The binder covers a patch of loops on its target, a copper-binding protein of the cupredoxin family. The patch mixes nonpolar side chains with lysines, aspartates and other polar groups, and the 74-residue minibinder meets it mainly through its fourth and fifth helices.

Target sequence: MVTVASVTRAAAPPAAAAVRIDNFTFKDPVVTVKPGTTVTWTNGDDIPHTVVSKDGAFKSKVLDTGDRFSFTFAKPGKFGYYCSLHPHMTGTIIVRA

Starting binder: LEKFKKWFLKRKISKKEMEKNPEKTGKEMYEFFAKNYGDSEDLEDIMMEVLEFLASKIPPKVEKYLFRFWKNNQ

Structure prediction before any mutation:
Amino acid sequence: MVTVASVTRAAAPPAAAAVRIDNFTFKDPVVTVKPGTTVTWTNGDDIPHTVVSKDGAFKSKVLDTGDRFSFTFAKPGKFGYYCSLHPHMTGTIIVRA
Amino acid sequence: LEKFKKWFLKRKISKKEMEKNPEKTGKEMYEFFAKNYGDSEDLEDIMMEVLEFLASKIPPKVEKYLFRFWKNNQ
Repeated sequence: MVTVASVTRAAAPPAAAAVRIDNFTFKDPVVTVKPGTTVTWTNGDDIPHTVVSKDGAFKSKVLDTGDRFSFTFAKPGKFGYYCSLHPHMTGTIIVRA
Repeated sequence: LEKFKKWFLKRKISKKEMEKNPEKTGKEMYEFFAKNYGDSEDLEDIMMEVLEFLASKIPPKVEKYLFRFWKNNQ
């Protein structure tokens, strides 16, 4: 007996990645994602932080403890960012197909 | 914003001195901010600029208290 299985692929969940802010550090400081991925930063410190791109593409408001900021990376590239309140806190999002 | 910058720089207070009383120091900074900018429509943006100006100039505990006093009065 040959059964034609209907292979219905569920729509892929939206591409998502998380970056945690902890102890004045973006974790992980270098993250690789595919184009179309939404990256969400969550501030886990009891100190305010920001997420500011070096190229001007995004700038969060001040993030209090537990606050979040999200950005969707549409195009391939390397996107450096930092906390404008603590400029030595840096990170990179690598967007690669 | 120039008024906050001039006020802070004229005090010439060291980070070590700020760390002795971080809550009091943060409160004083908030009170100056509130007195001079409290009626501004762009208050959140101005606070972000103040915090960016203070980057690396004040201890993290002072920064925390300044921000908390601002948040608690919103």

Every structure and binding outcome here is a prediction from computation, and none has been measured. All replacements are in the binder, and target residues are always marked as such. Each variant is built on the current lead, the best design up to that point.

## Variant 1: Position 56

Problem: S56, in a binder loop, only grazes target P87. What does S to D at position 56 do?

Solution: The variant comes out ahead in the prediction and becomes the current lead. D56 brushes target P87 and H88. A carboxylate near histidine may help, though such light contacts are thin evidence.

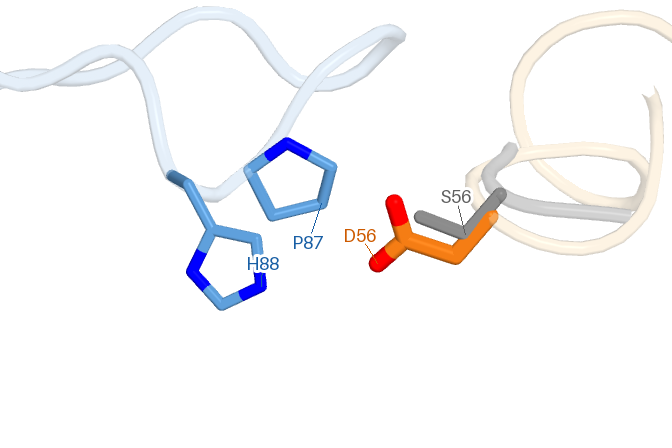
S to D at position 56 beside target P87 and H88, with the old side chain gray, the new one orange and target residues blue. The close-ups each come from a single predicted structure, whose polar contacts are dashed; the text goes by what most predictions agree on, which may be fewer bonds.

## Variant 2: Positions 63 and 68

Problem: In helix 5, E63 hydrogen-bonds to target H86, and R68 forms a salt bridge with target D46. What follows from E to W at position 63 with R to H at position 68?

Solution: The pair ranks far lower, with no reliable binding arrangement. Tryptophan may crowd the site, and mostly neutral histidine would poorly replace arginine's charge, but their effects cannot be separated.

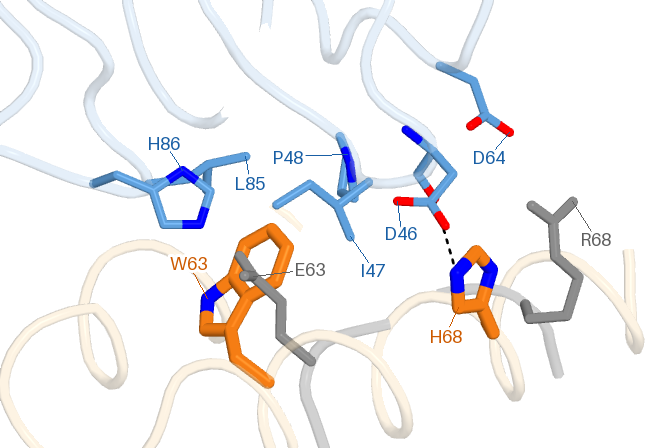
E to W at position 63 and R to H at position 68, with target D46, D64 and H86.

## Variant 3: Position 52

Problem: E52, in helix 4, makes a salt bridge to target K59 and a hydrogen bond to target S84. How does E to H at position 52 fare?

Solution: It scores far below the current lead, and the binder's placement becomes uncertain. Losing the negative charge opposite the lysine is a likely cause.

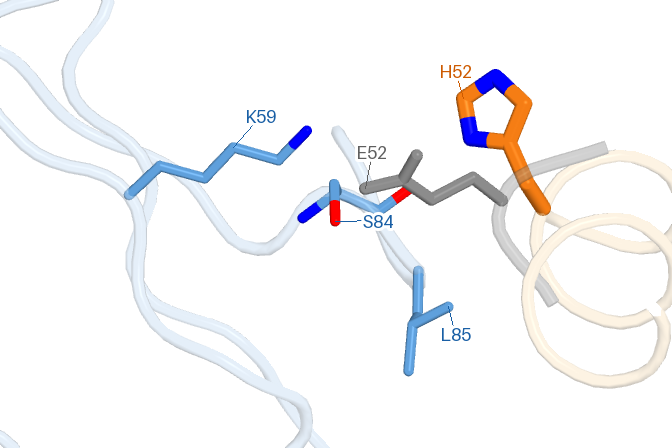
E to H at position 52, near target K59, S84 and L85.

## Variant 4: Position 48

Problem: M48, in helix 4, rests against target T50, K59, K61 and V62. What happens with M to V at position 48?

Solution: The variant is predicted to bind more weakly. V48 reaches only target V62, suggesting that short, branched valine cannot fill the space that long, flexible methionine occupies.

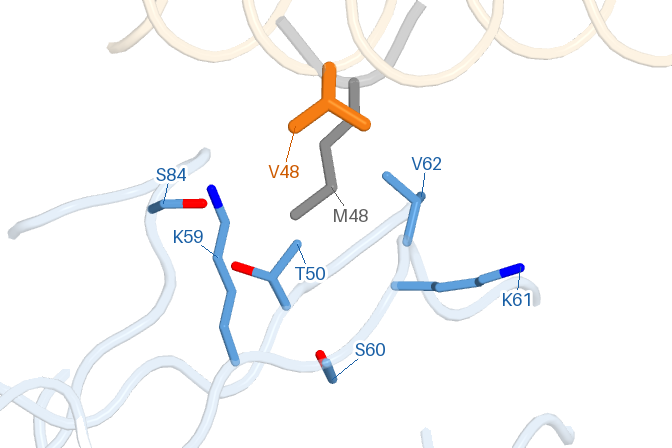
M to V at position 48, with target T50, K59, K61 and V62.

## Variant 5: Positions 44 and 71

Problem: E44 in helix 4 lightly touches target K61, and K71 in helix 5 skims target D64. What about E to R at position 44 plus K to E at position 71?

Solution: This comes out far behind in the prediction, without a dependable pose. Both reversals put like charges near each other, so repulsion from either is plausible.

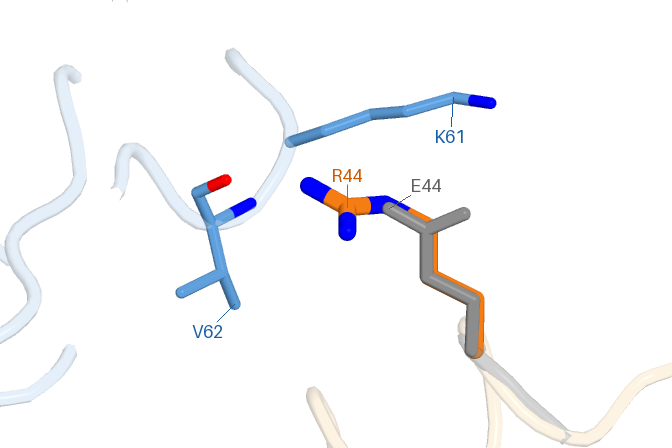
E to R at position 44, overlaid on the earlier pose beside target K61 and V62.

## Variant 6: Position 63

Problem: E63 lies against target H86 and hydrogen-bonds to it. What does E to Q at position 63 change?

Solution: The variant is predicted to bind more tightly and takes over as the current lead. Q63 keeps those contacts and adds a hydrogen bond to the backbone of target L85. Glutamine's amide can donate a hydrogen bond, which charged glutamate cannot, and that probably explains the gain. Elsewhere, E44, P60 and K64 gain packing against target K61, I47 and D46 respectively, while L51 loses its packing against target L85.

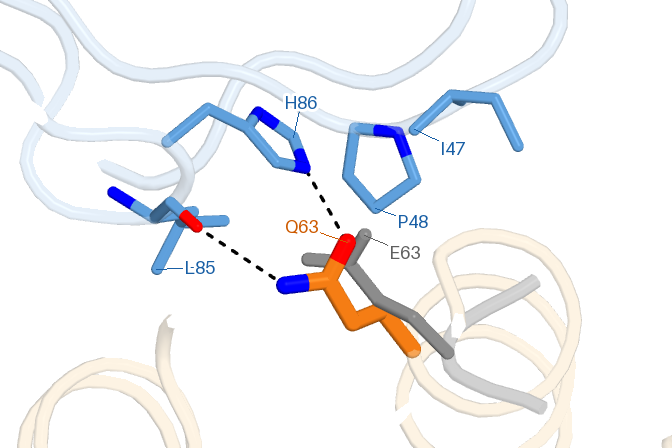
E to Q at position 63, near target L85 and H86.

## Variant 7: Position 52

Problem: E52 still engages target K59 and S84. How does the same chemistry play out here, with E to Q at position 52?

Solution: It ranks far lower, and no trustworthy complex emerges. Glutamine preserves glutamate's size and can still form hydrogen bonds, which points to the charge as the important feature.

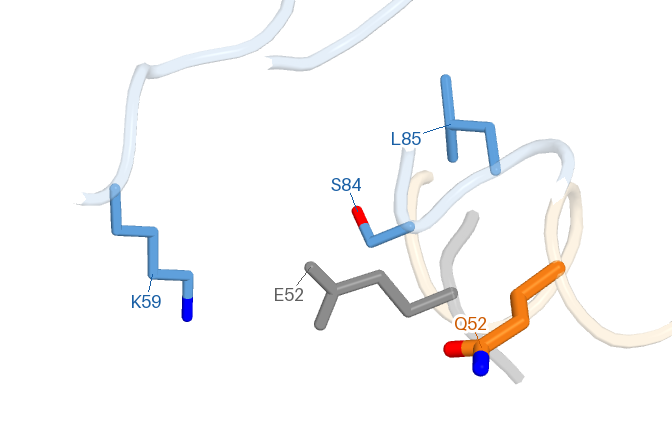
E to Q at position 52, beside target K59, S84 and L85.

## Variant 8: Positions 52 and 63

Problem: E52 bonds with target K59 and S84, and Q63 with target L85 and H86. What comes of E to H at position 52 with Q to L at position 63?

Solution: The variant scores below the current lead. H52 hydrogen-bonds to target S84 and leans on target L85, but makes no salt bridge. L63 loses the hydrogen bonds and only grazes target H86. E44 also lets go of target K61, and M48 of target T50. The lost polar links probably matter, though the contacts do not explain why the drop is smaller than with H52 alone in variant 3.

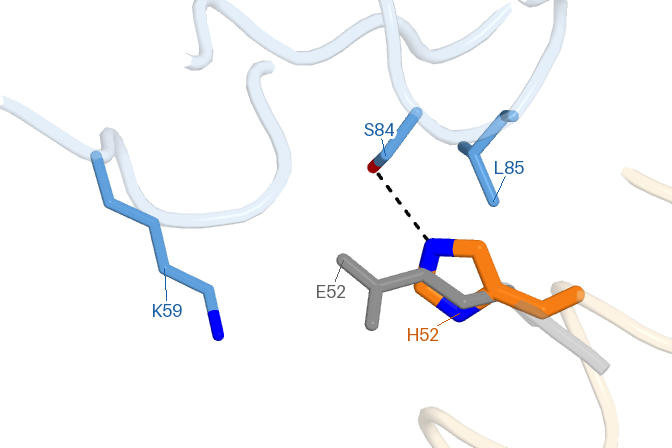
E to H at position 52, with target K59, S84 and L85.

## Variant 9: Position 6

Problem: K6, in helix 1, has no lasting contact with the target. Does K to E at position 6 matter?

Solution: The prediction is about level, so the current lead stays. E6 makes no steady contact either, and is presumably too distant for its charge to count.

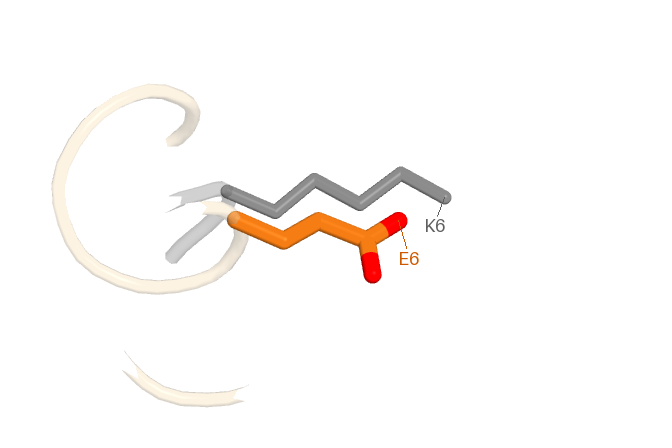
K to E at position 6, with no target residue close enough to draw.

## Variant 10: Positions 60 and 67

Problem: In helix 5, P60 sits against target F24 and I47, and F67 against target P48, V62 and D64. What do P to V at position 60 and F to K at position 67 bring?

Solution: Predicted binding is much weaker, and the interface cannot be modelled with confidence. Lysine may be a poor substitute for an aromatic ring on this partly nonpolar surface, but losing proline could also contribute.

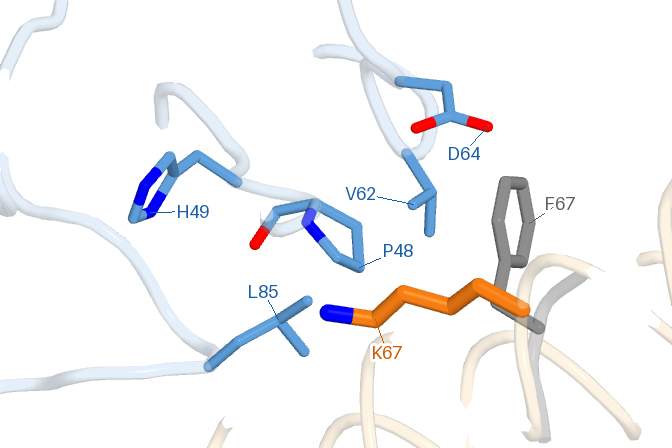
F to K at position 67, overlaid on the earlier pose with target P48, V62 and D64.

## Variant 11: Position 39

Problem: D39 lies in a binder loop without steady target contact. What is the effect of D to G at position 39?

Solution: The variant ranks about the same and is not kept. G39 also stays off the interface, and the loop appears to tolerate the added flexibility.

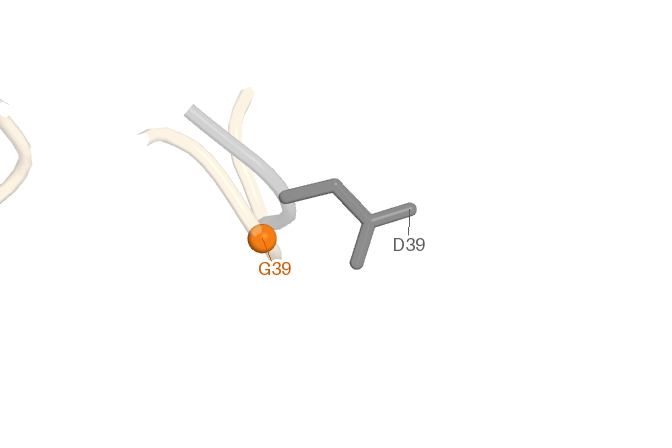
D to G at position 39, with no target residue in drawing range.

## Variant 12: Positions 56 and 63

Problem: D56 brushes target L85 and P87, while Q63 hydrogen-bonds to target L85 and H86. Where does D to G at position 56 with Q to E at position 63 land?

Solution: It lands far behind in the prediction. G56 has no steady contact, and E63 keeps target H86 but loses the backbone bond to target L85. L51 regains packing against target L85, while K64 loses contact with target P48 and R68 its hydrogen bond to target T65. Undoing variant 6 probably accounts for part of the drop, and glycine may loosen the loop.

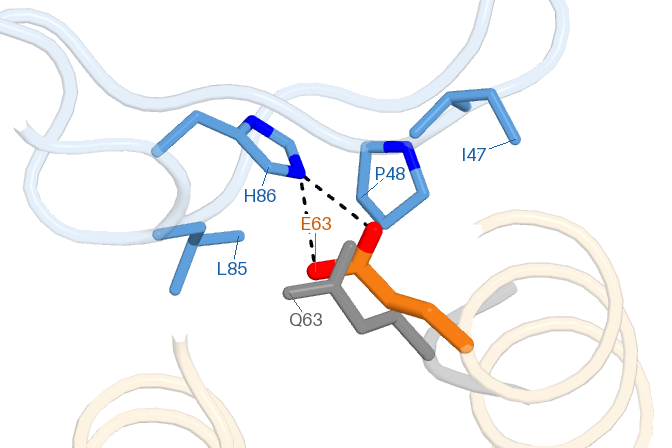
Q to E at position 63, beside target L85 and H86.

## Variant 13: Position 52

Problem: The carboxylate of E52 links target K59 and S84. What does E to A at position 52 yield?

Solution: The design scores far below the current lead, with no convincing placement. Alanine can make neither side-chain bond, and its result joins those of histidine and glutamine in suggesting that this site needs an acid.

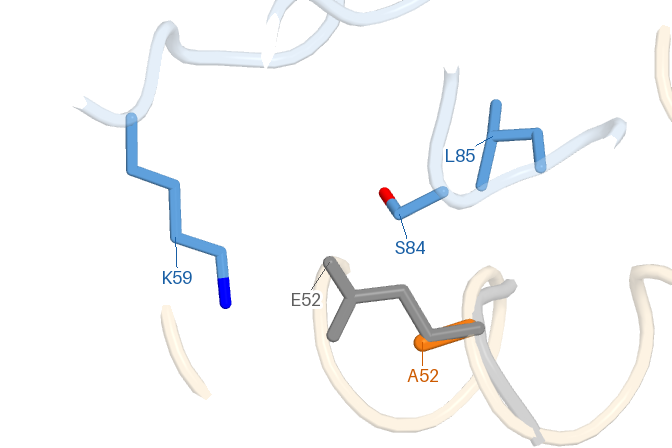
E to A at position 52, overlaid on the earlier pose near target K59 and S84.

## Variant 14: Positions 43 and 49

Problem: L43 and E49, both in helix 4, make no steady target contact. What happens with L to P at position 43 and E to K at position 49?

Solution: The variant ranks higher, and both replacements enter the current lead. Neither new residue holds a target contact, and K64 loses its packing against target I47, so the contacts do not explain the gain. An effect on helix shape or overall charge is possible, but neither replacement can be credited alone.

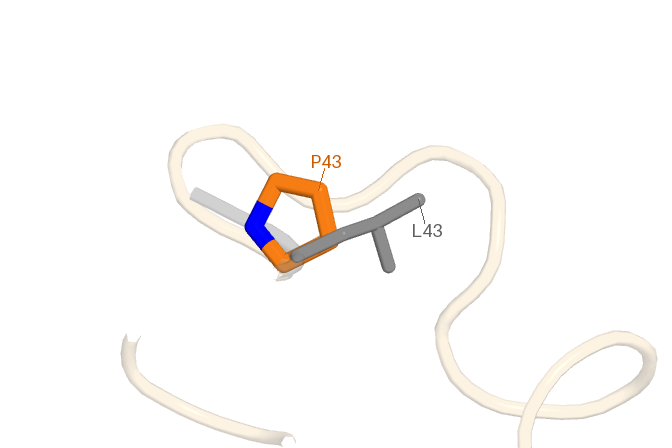
L to P at position 43, with no target residue near enough to show.

## Variant 15: Positions 51 and 55

Problem: L51 in helix 4 touches target V62, and A55 in the following loop touches target L85. How do L to V at position 51 and A to E at position 55 fare?

Solution: Together they are predicted to bind much more weakly, leaving the pose in doubt. Valine may fall short of its partner, glutamate may push a charge against nonpolar leucine, or both.

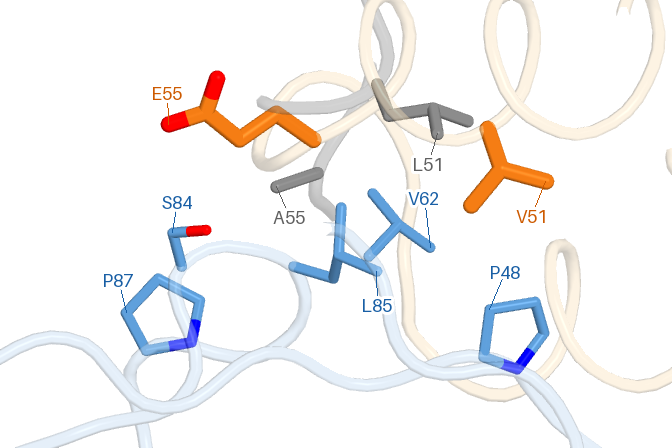
L to V at position 51 and A to E at position 55, with target V62, L85 and P87.

## Variant 16: Position 44

Problem: E44 lies along target K61 and forms a salt bridge with it. What does E to N at position 44 do?

Solution: The variant ranks far lower and has no reliable docking arrangement. Asparagine is shorter and neutral, so loss of the charge pair is the likely reason, consistent with variant 5.

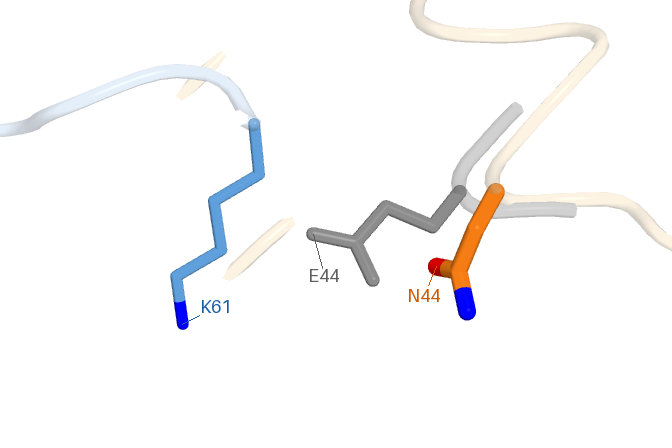
E to N at position 44, next to target K61.

## Variant 17: Position 67

Problem: F67 spreads across target P48, V62 and D64. What results from F to G at position 67?

Solution: It comes out far behind in the prediction, with the complex left uncertain. Glycine removes the ring's packing surface and tends to destabilize helices, and either could be responsible.

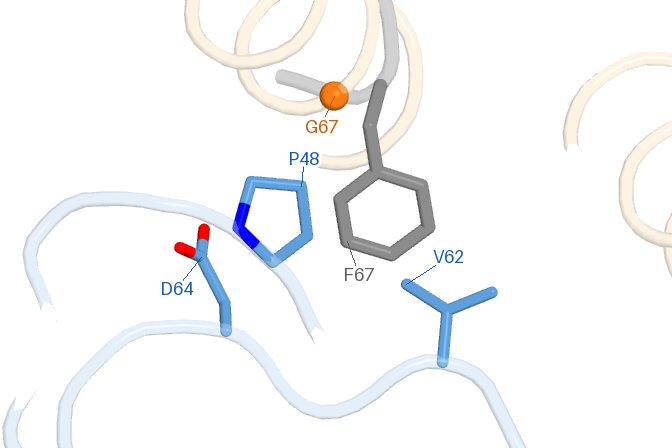
F to G at position 67, overlaid on the earlier pose beside target P48, V62 and D64.

## The final design

Variant 14 is the best overall and ranks far higher than the start. It carries L to P at position 43, E to K at position 49, S to D at position 56 and E to Q at position 63, and its interface is modelled with confidence.

Final binder: LEKFKKWFLKRKISKKEMEKNPEKTGKEMYEFFAKNYGDSEDPEDIMMKVLEFLADKIPPKVQKYLFRFWKNNQ

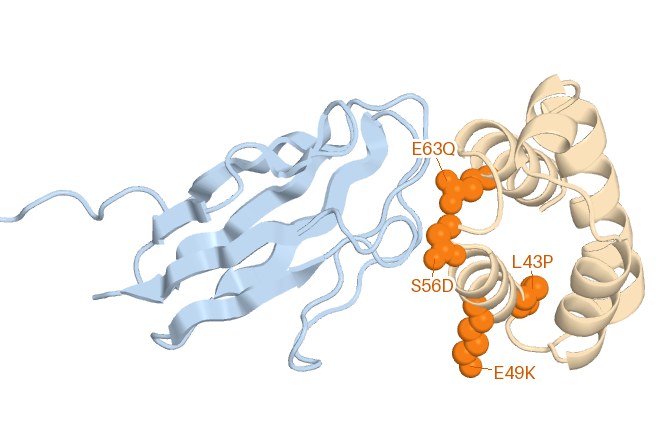
The whole final complex, with the target pale blue, the binder pale orange and side chains that differ from the start as orange spheres.

## What this target wants

The predictions favor a nonpolar center flanked by matched charges. In the center, they prefer long methionine at position 48 and aromatic phenylalanine at 67, both against target V62. L51, A55 and P60 extend this packing, though none was replaced alone.

On one flank, glutamates at 44 and 52 pair with target K61 and K59. On the other, K64, R68 and K71 meet the acidic patch of target D46 and D64, with their individual value untested. Position 63 does best with glutamine, whose amide reaches both target H86 and the backbone of target L85. Aspartate at 56 and the combination of P43 and K49 are favored for less clear reasons.

The predictions argue against neutralizing the glutamates at 44 and 52 or shrinking the central side chains. Less directly, they also discourage reversing interface charges or placing charged residues against the nonpolar patch.